# Minibinder variants against a Bacillaceae group-specific protein

Target, group-specific protein from Bacillaceae: MPEKEKVLKIKEFSDDIVRKVLHDEYSPDAHSLKNVVELLSRSVYDLSEMYLNDQCNHEETLKGTLAKMKIACNTVDQNRIKTP

Starting minibinder: SLIKEIIKEIKKTKNPIKKLILYILLIINSLFEDPPEEAFDIIEEFLEKLGGEYSKIMKSASKIFSKIRKNN

Backbone model:
Amino acid sequence: MPEKEKVLKIKEFSDDIVRKVLHDEYSPDAHSLKNVVELLSRSVYDLSEMYLNDQCNHEETLKGTLAKMKIACNTVDQNRIKTP
Amino acid sequence: SLIKEIIKEIKKTKNPIKKLILYILLIINSLFEDPPEEAFDIIEEFLEKLGGEYSKIMKSASKIFSKIRKNN
């Protein structure tokens, strides 16, 4: 998958997570919330390193970020009480 | 833009863990889109308050937002 497509997919997962979390019915358990926070925080770290560090391996970093965002999105999805 | 919706929910929510997730999502969305000035203020306050183990992870984000704010 080309670099630009990975970035677009990461953005799509981010948008999906936002929409799910903004739902008033989102009320996950504490363990799932901790996991989501960790995955998102590590994703922020990955993207920040790619922006700040000229020697960052973009392909490996984006691959890892995409995986973390996908897992975070799936975790948020599994913890929804209902979908309107 | 979802950024304004995130900011509204940050101000409204009473759940501190949901609030933390929304701060992190605000940061992520602000890397992809041009955030409003209010978002910069909220992100900087959050990053200054952030302590412990997550501080190292978020320091890179603080540098990025300082640069983005100067260029805007």

All structures and outcomes described here are computed predictions, and none comes from an experiment.

## I64M

I64, in binder helix 4, rests against target S48, Y51 and L52. Introduced into the starting design, I64M produces a large gain in predicted binding, and the variant becomes the current lead. M64 keeps the same partners, while binder K67 and I68 now reach target Y51 and binder S60 meets target Y45. The flexible, unbranched methionine may let this stretch of helix settle more closely against the target.

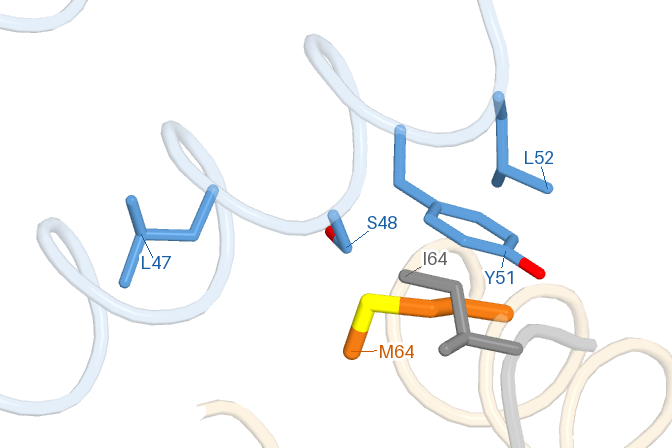
I64M, with the old side chain in gray, the new one in orange, and target L47, S48, Y51 and L52 in blue. Dashes in these pictures mark polar contacts in a single prediction; the text follows the consensus of the predictions, so the two can differ.

## Y54L

Y54, near the start of binder helix 4, lies against target V37 and S41. Y54L appears strongly detrimental to predicted binding and is not kept. The variant cannot be placed reliably on the target, so there are no new contacts to interpret. In this sequence background, the smaller leucine may fail to replace the support of the tyrosine ring.

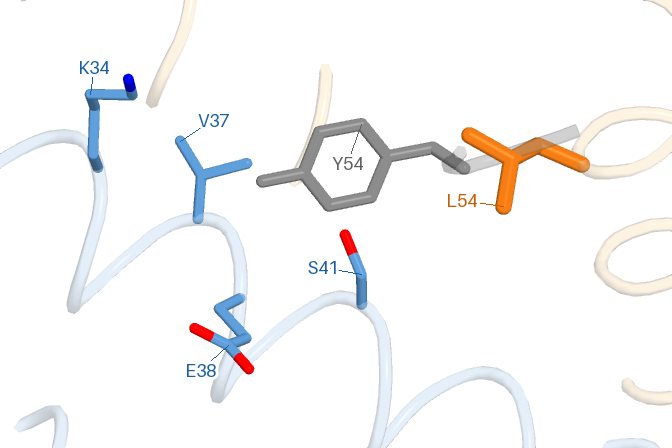
Y54L laid onto the earlier design's pose, beside target K34, V37, E38 and S41.

## Y54F

This edit removes only the hydroxyl from binder Y54, leaving the ring that touches target V37 and S41. Between Y54F and the current lead, the predicted advantage goes to the lead. F54 touches the same residues, so the contacts do not explain the loss. The hydroxyl may suit the partly polar surroundings in this background.

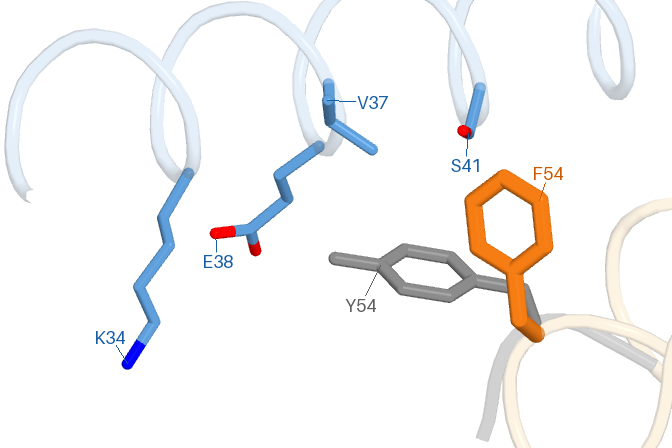
Y54F with target K34, V37, E38 and S41.

## A61Q

A61, in binder helix 4, only grazes target V44 and S48. In modelled binding, A61Q is a large regression from the current lead. No dependable bound arrangement emerges for the variant. The alanine probably occupies a tight space between the two proteins, where a long polar side chain would be hard to fit.

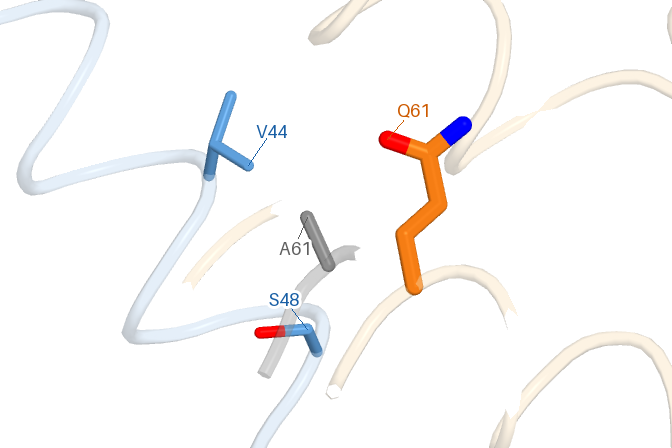
A61Q laid onto the earlier design's pose, beside target V44 and S48.

## A61I

The same binder alanine, at the edge of contact with target V44 and S48, becomes a branched hydrophobic residue. In the A61I variant, predicted recognition of the target is far poorer than in the current lead. I61 does press against target V44, but binder Y54 and I57 both lose target S41. Since polar and nonpolar replacements both fare badly, size is the likely problem, with extra bulk wedging the helices apart. A61 stays.

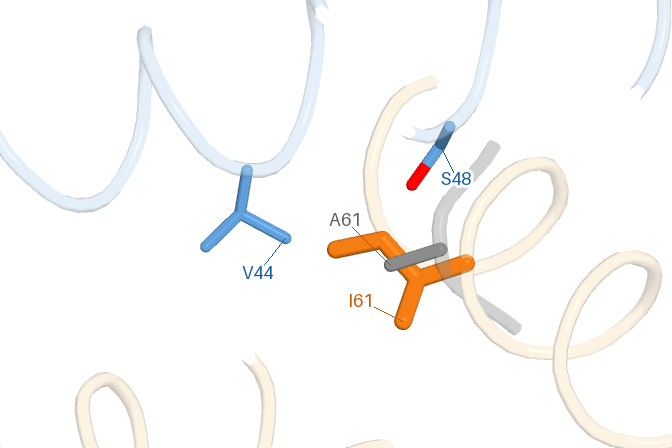
A61I with target V44 and S48.

## I21W+S60Y

I21, in binder helix 2, contacts target L33, V36 and V37. S60, in binder helix 4, touches target Y45 and hydrogen-bonds to target E49. The pair I21W+S60Y is predicted to underperform the current lead by a wide margin, and neither edit is kept.

W21 spreads across target V21, Y26, L33, V36 and V76 but leaves V37. Y60 keeps target Y45 and loses the hydrogen bond, while binder F32 gains target V7. Crowding by the tryptophan and the missing bond are both plausible causes, and this variant cannot separate them.

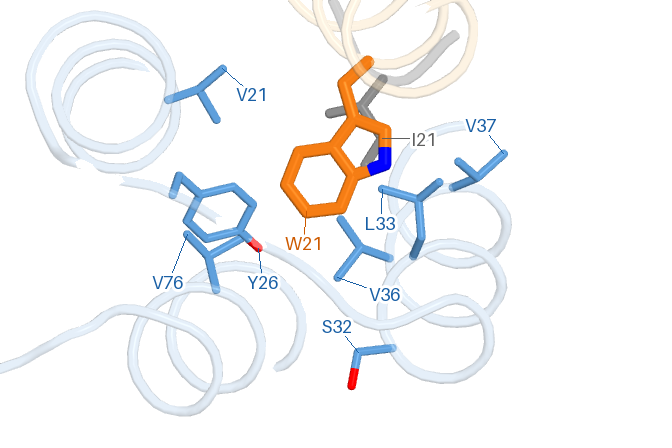
I21W among target V21, Y26, L33, V36, V37 and V76.

## I6W

I6, in binder helix 1, leans on target V18. Introduced into the current lead, I6W produces a loss in predicted binding. W6 reaches target S14 as well as V18, and binder L22, L25 and I28 gain target V18, S14 and L47, respectively. However, binder L2 loses target D15 and V18, and binder I21 loses target L33. The bulky indole seems to shift the binder at the expense of existing packing, and I6 is retained.

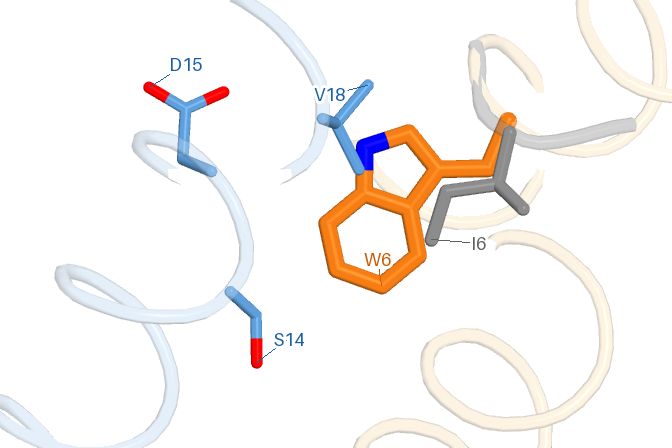
I6W with target S14, D15 and V18, the old binder laid onto the new pose.

## E53P

E53 sits at the beginning of binder helix 4 and has no lasting contact with the target. E53P appears beneficial to predicted binding and joins the current lead. P53 does not engage the target either, so any effect is presumably indirect. Proline restricts the backbone and is often well tolerated in a helix's first turn, where it might steady the residues that follow.

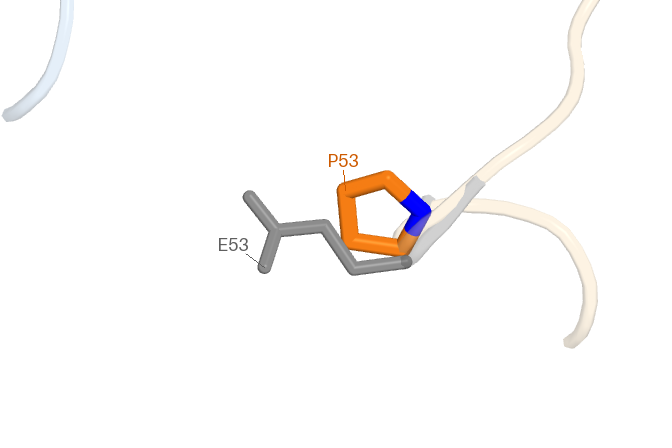
E53P, with no target residue near enough to be drawn.

## E9K

This edit reverses the charge of E9, which lies in binder helix 1 against target L22. Comparing E9K with the current lead, computed binding favors the lead, so E9 stays. K9 touches target V18 and L22, but binder L2 and L25 trade target V18 for S14, and binder L22 loses target V21. Binder E5 also comes close to the like-charged target D15. That repulsion and the disturbed hydrophobic packing may together account for the loss.

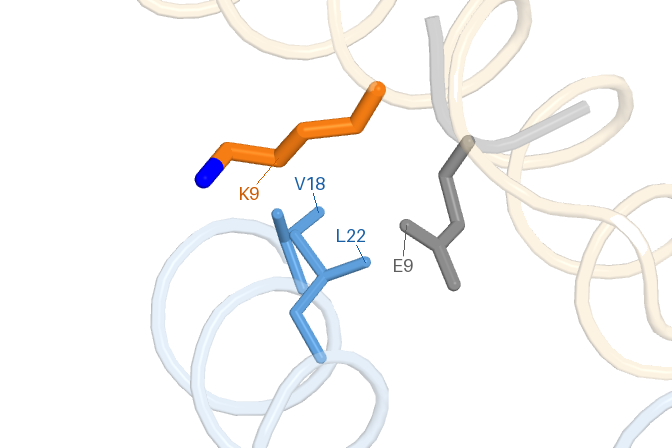
E9K with target V18 and L22.

## I17P+D34N

I17, early in binder helix 2, touches target L33, while binder D34 lies in a loop without a regular target partner. In modelled binding, I17P+D34N is an improvement on the current lead, and both edits are carried forward.

P17 still touches target L33, N34 remains uninvolved, and binder K18 regains a hydrogen bond to the backbone of target V21 seen in the starting design. Proline may firm up the start of the helix, or removing the loop's charge may help. Neither edit can be credited alone.

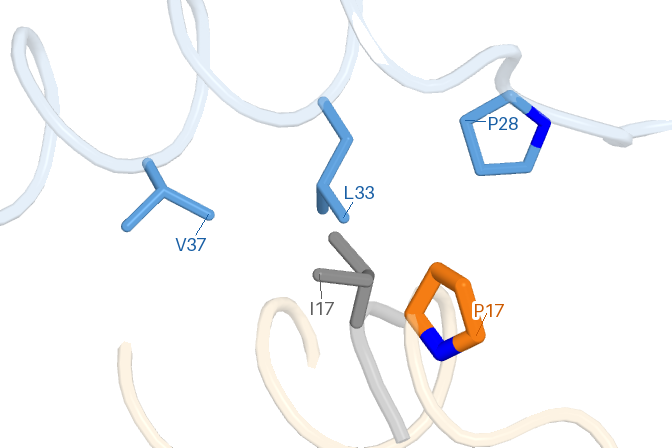
I17P with target P28, L33 and V37.

## P17L

Binder P17, next to target L33, is exchanged for a larger and more flexible hydrophobic residue. In the P17L variant, predicted recognition of the target is about equal to that of the current lead, which keeps P17. L17 adds target A30 to the L33 contact, while binder L25 loses target V21. These changes may offset each other, and proline does not seem essential here.

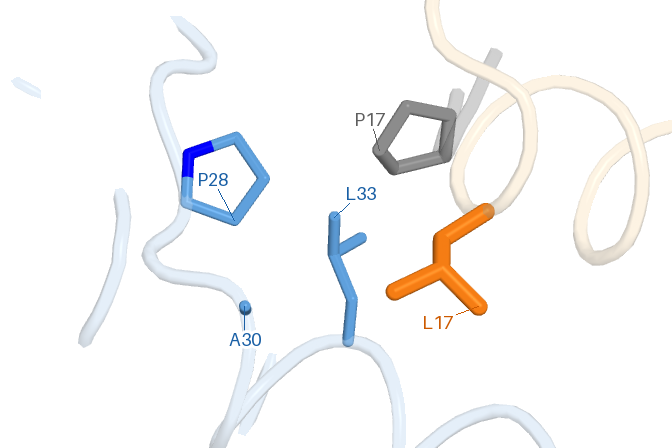
P17L with target P28, A30 and L33.

## N29H+Y54F

N29, in binder helix 2, hydrogen-bonds to target S14, and binder Y54 rests on target V37 and S41. Together, N29H+Y54F is predicted to underperform the current lead and is set aside. H29 hydrogen-bonds to target S14 and D15 and also touches V18, while F54 keeps the tyrosine's partners. Y54F was unfavorable alone in an earlier background and may be responsible again, leaving the value of the histidine's added contacts unclear.

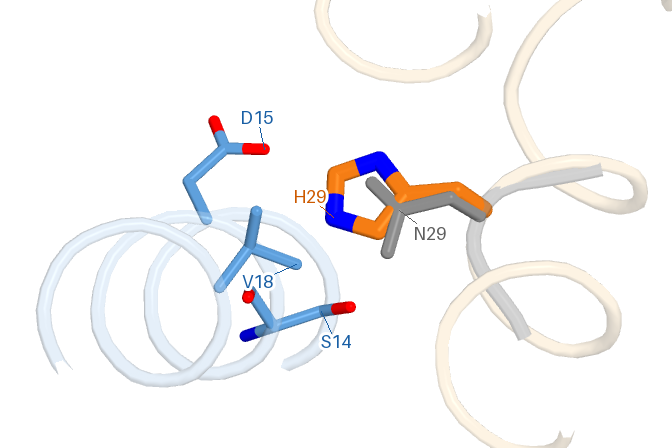
N29H with target S14, D15 and V18.

## S60N

In the current lead, binder S60 touches target Y45 and hydrogen-bonds to target S48 and E49. Introducing S60N produces essentially no net change in predicted binding, so S60 stays. N60 keeps the bond to target E49 and exchanges the other contacts for target L52. A compact polar side chain that can bond to this glutamate may be sufficient.

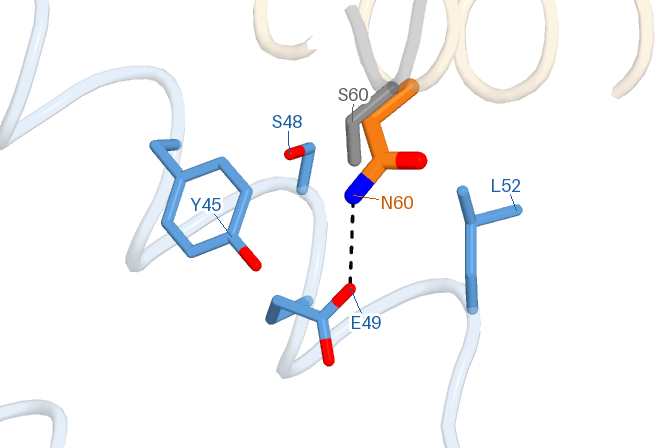
S60N with target Y45, S48, E49 and L52.

## Y54L

Binder Y54 still lies against target V37 and S41, but the current lead has acquired E53P and I17P+D34N since leucine was first tried. Here Y54L appears beneficial to predicted binding, and it is carried forward.

L54 touches only target V37. Binder I57 and S60 lose target Y45, and binder K67 loses target L52, so the contacts do not explain the gain. The contrast with the earlier large loss suggests a dependence on background. The adjacent P53 may position the helix so that leucine fits, although no variant isolates that link.

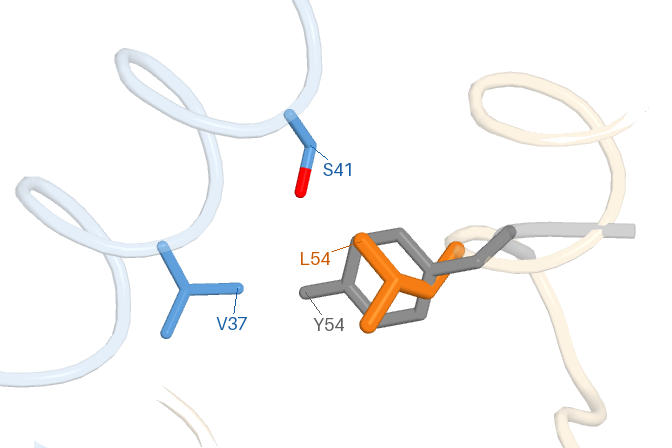
Y54L with target V37 and S41.

## I57F

I57, in binder helix 4, sits against target S41 and R42. I57F versus the current lead is roughly a tie in computed binding, and I57 is retained. F57 adds target Y45 and binder K67 recovers target L52, but binder I21 loses target V36. There seems to be room for a ring here, with its benefit perhaps cancelled by looser packing along helix 2.

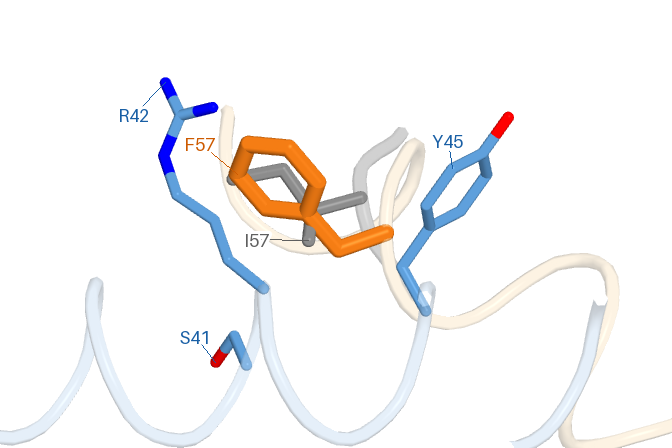
I57F with target S41, R42 and Y45.

## K67Q

K67, late in binder helix 4, lies along target Y51. In modelled binding, K67Q amounts to no real change from the current lead, which keeps K67. Q67 touches the same tyrosine, suggesting that the contact relies on the side chain's methylene groups more than on its charge.

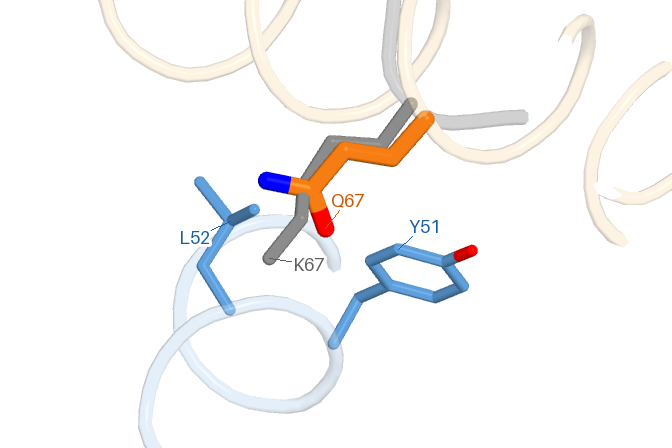
K67Q with target Y51 and L52.

## The resulting design

The best design overall carries I17P+D34N+E53P+Y54L+I64M. It is predicted to bind far better than the starting design, and its interface is modelled with confidence.

Final sequence: SLIKEIIKEIKKTKNPPKKLILYILLIINSLFENPPEEAFDIIEEFLEKLGGPLSKIMKSASKMFSKIRKNN

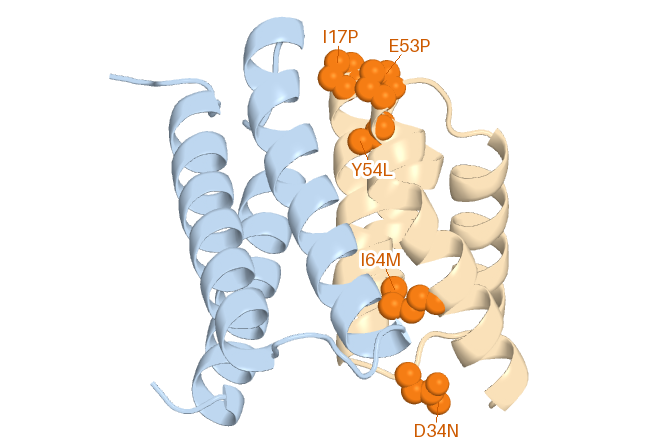
The whole final complex, with the target in pale blue, the binder in pale orange and the side chains that differ from the start as orange spheres.

## What the predictions favor for this target

The predictions favor a largely hydrophobic face on binder helix 2. Its L20, I21, L22, I24, L25, I27, I28, L31 and F32 cover a target surface that includes I10, V18, V21, L33, V37, L40, V44 and L47. Binder K18 and N29 add hydrogen bonds to the target's V21 backbone and S14. From helix 1, binder L2, I6 and E9 cover target V18 and L22. Most of these positions are never varied, so their roles rest on the modelled structure.

On binder helix 4, the clearest preferences are methionine at 64, against target S48, Y51 and L52, and a small residue at 61. Position 60 accepts serine or asparagine, 57 isoleucine or phenylalanine, and 67 lysine or glutamine. Proline is favored at 53, and leucine at 54 only in the background containing E53P and I17P+D34N.

The predictions argue against bulk at binder position 61, tryptophan at 6, lysine at 9, phenylalanine at 54 and the I21W+S60Y pair. Across these variants, a side chain that reaches more of the target often costs contacts elsewhere, so each edit is best judged by the fit of the whole binder.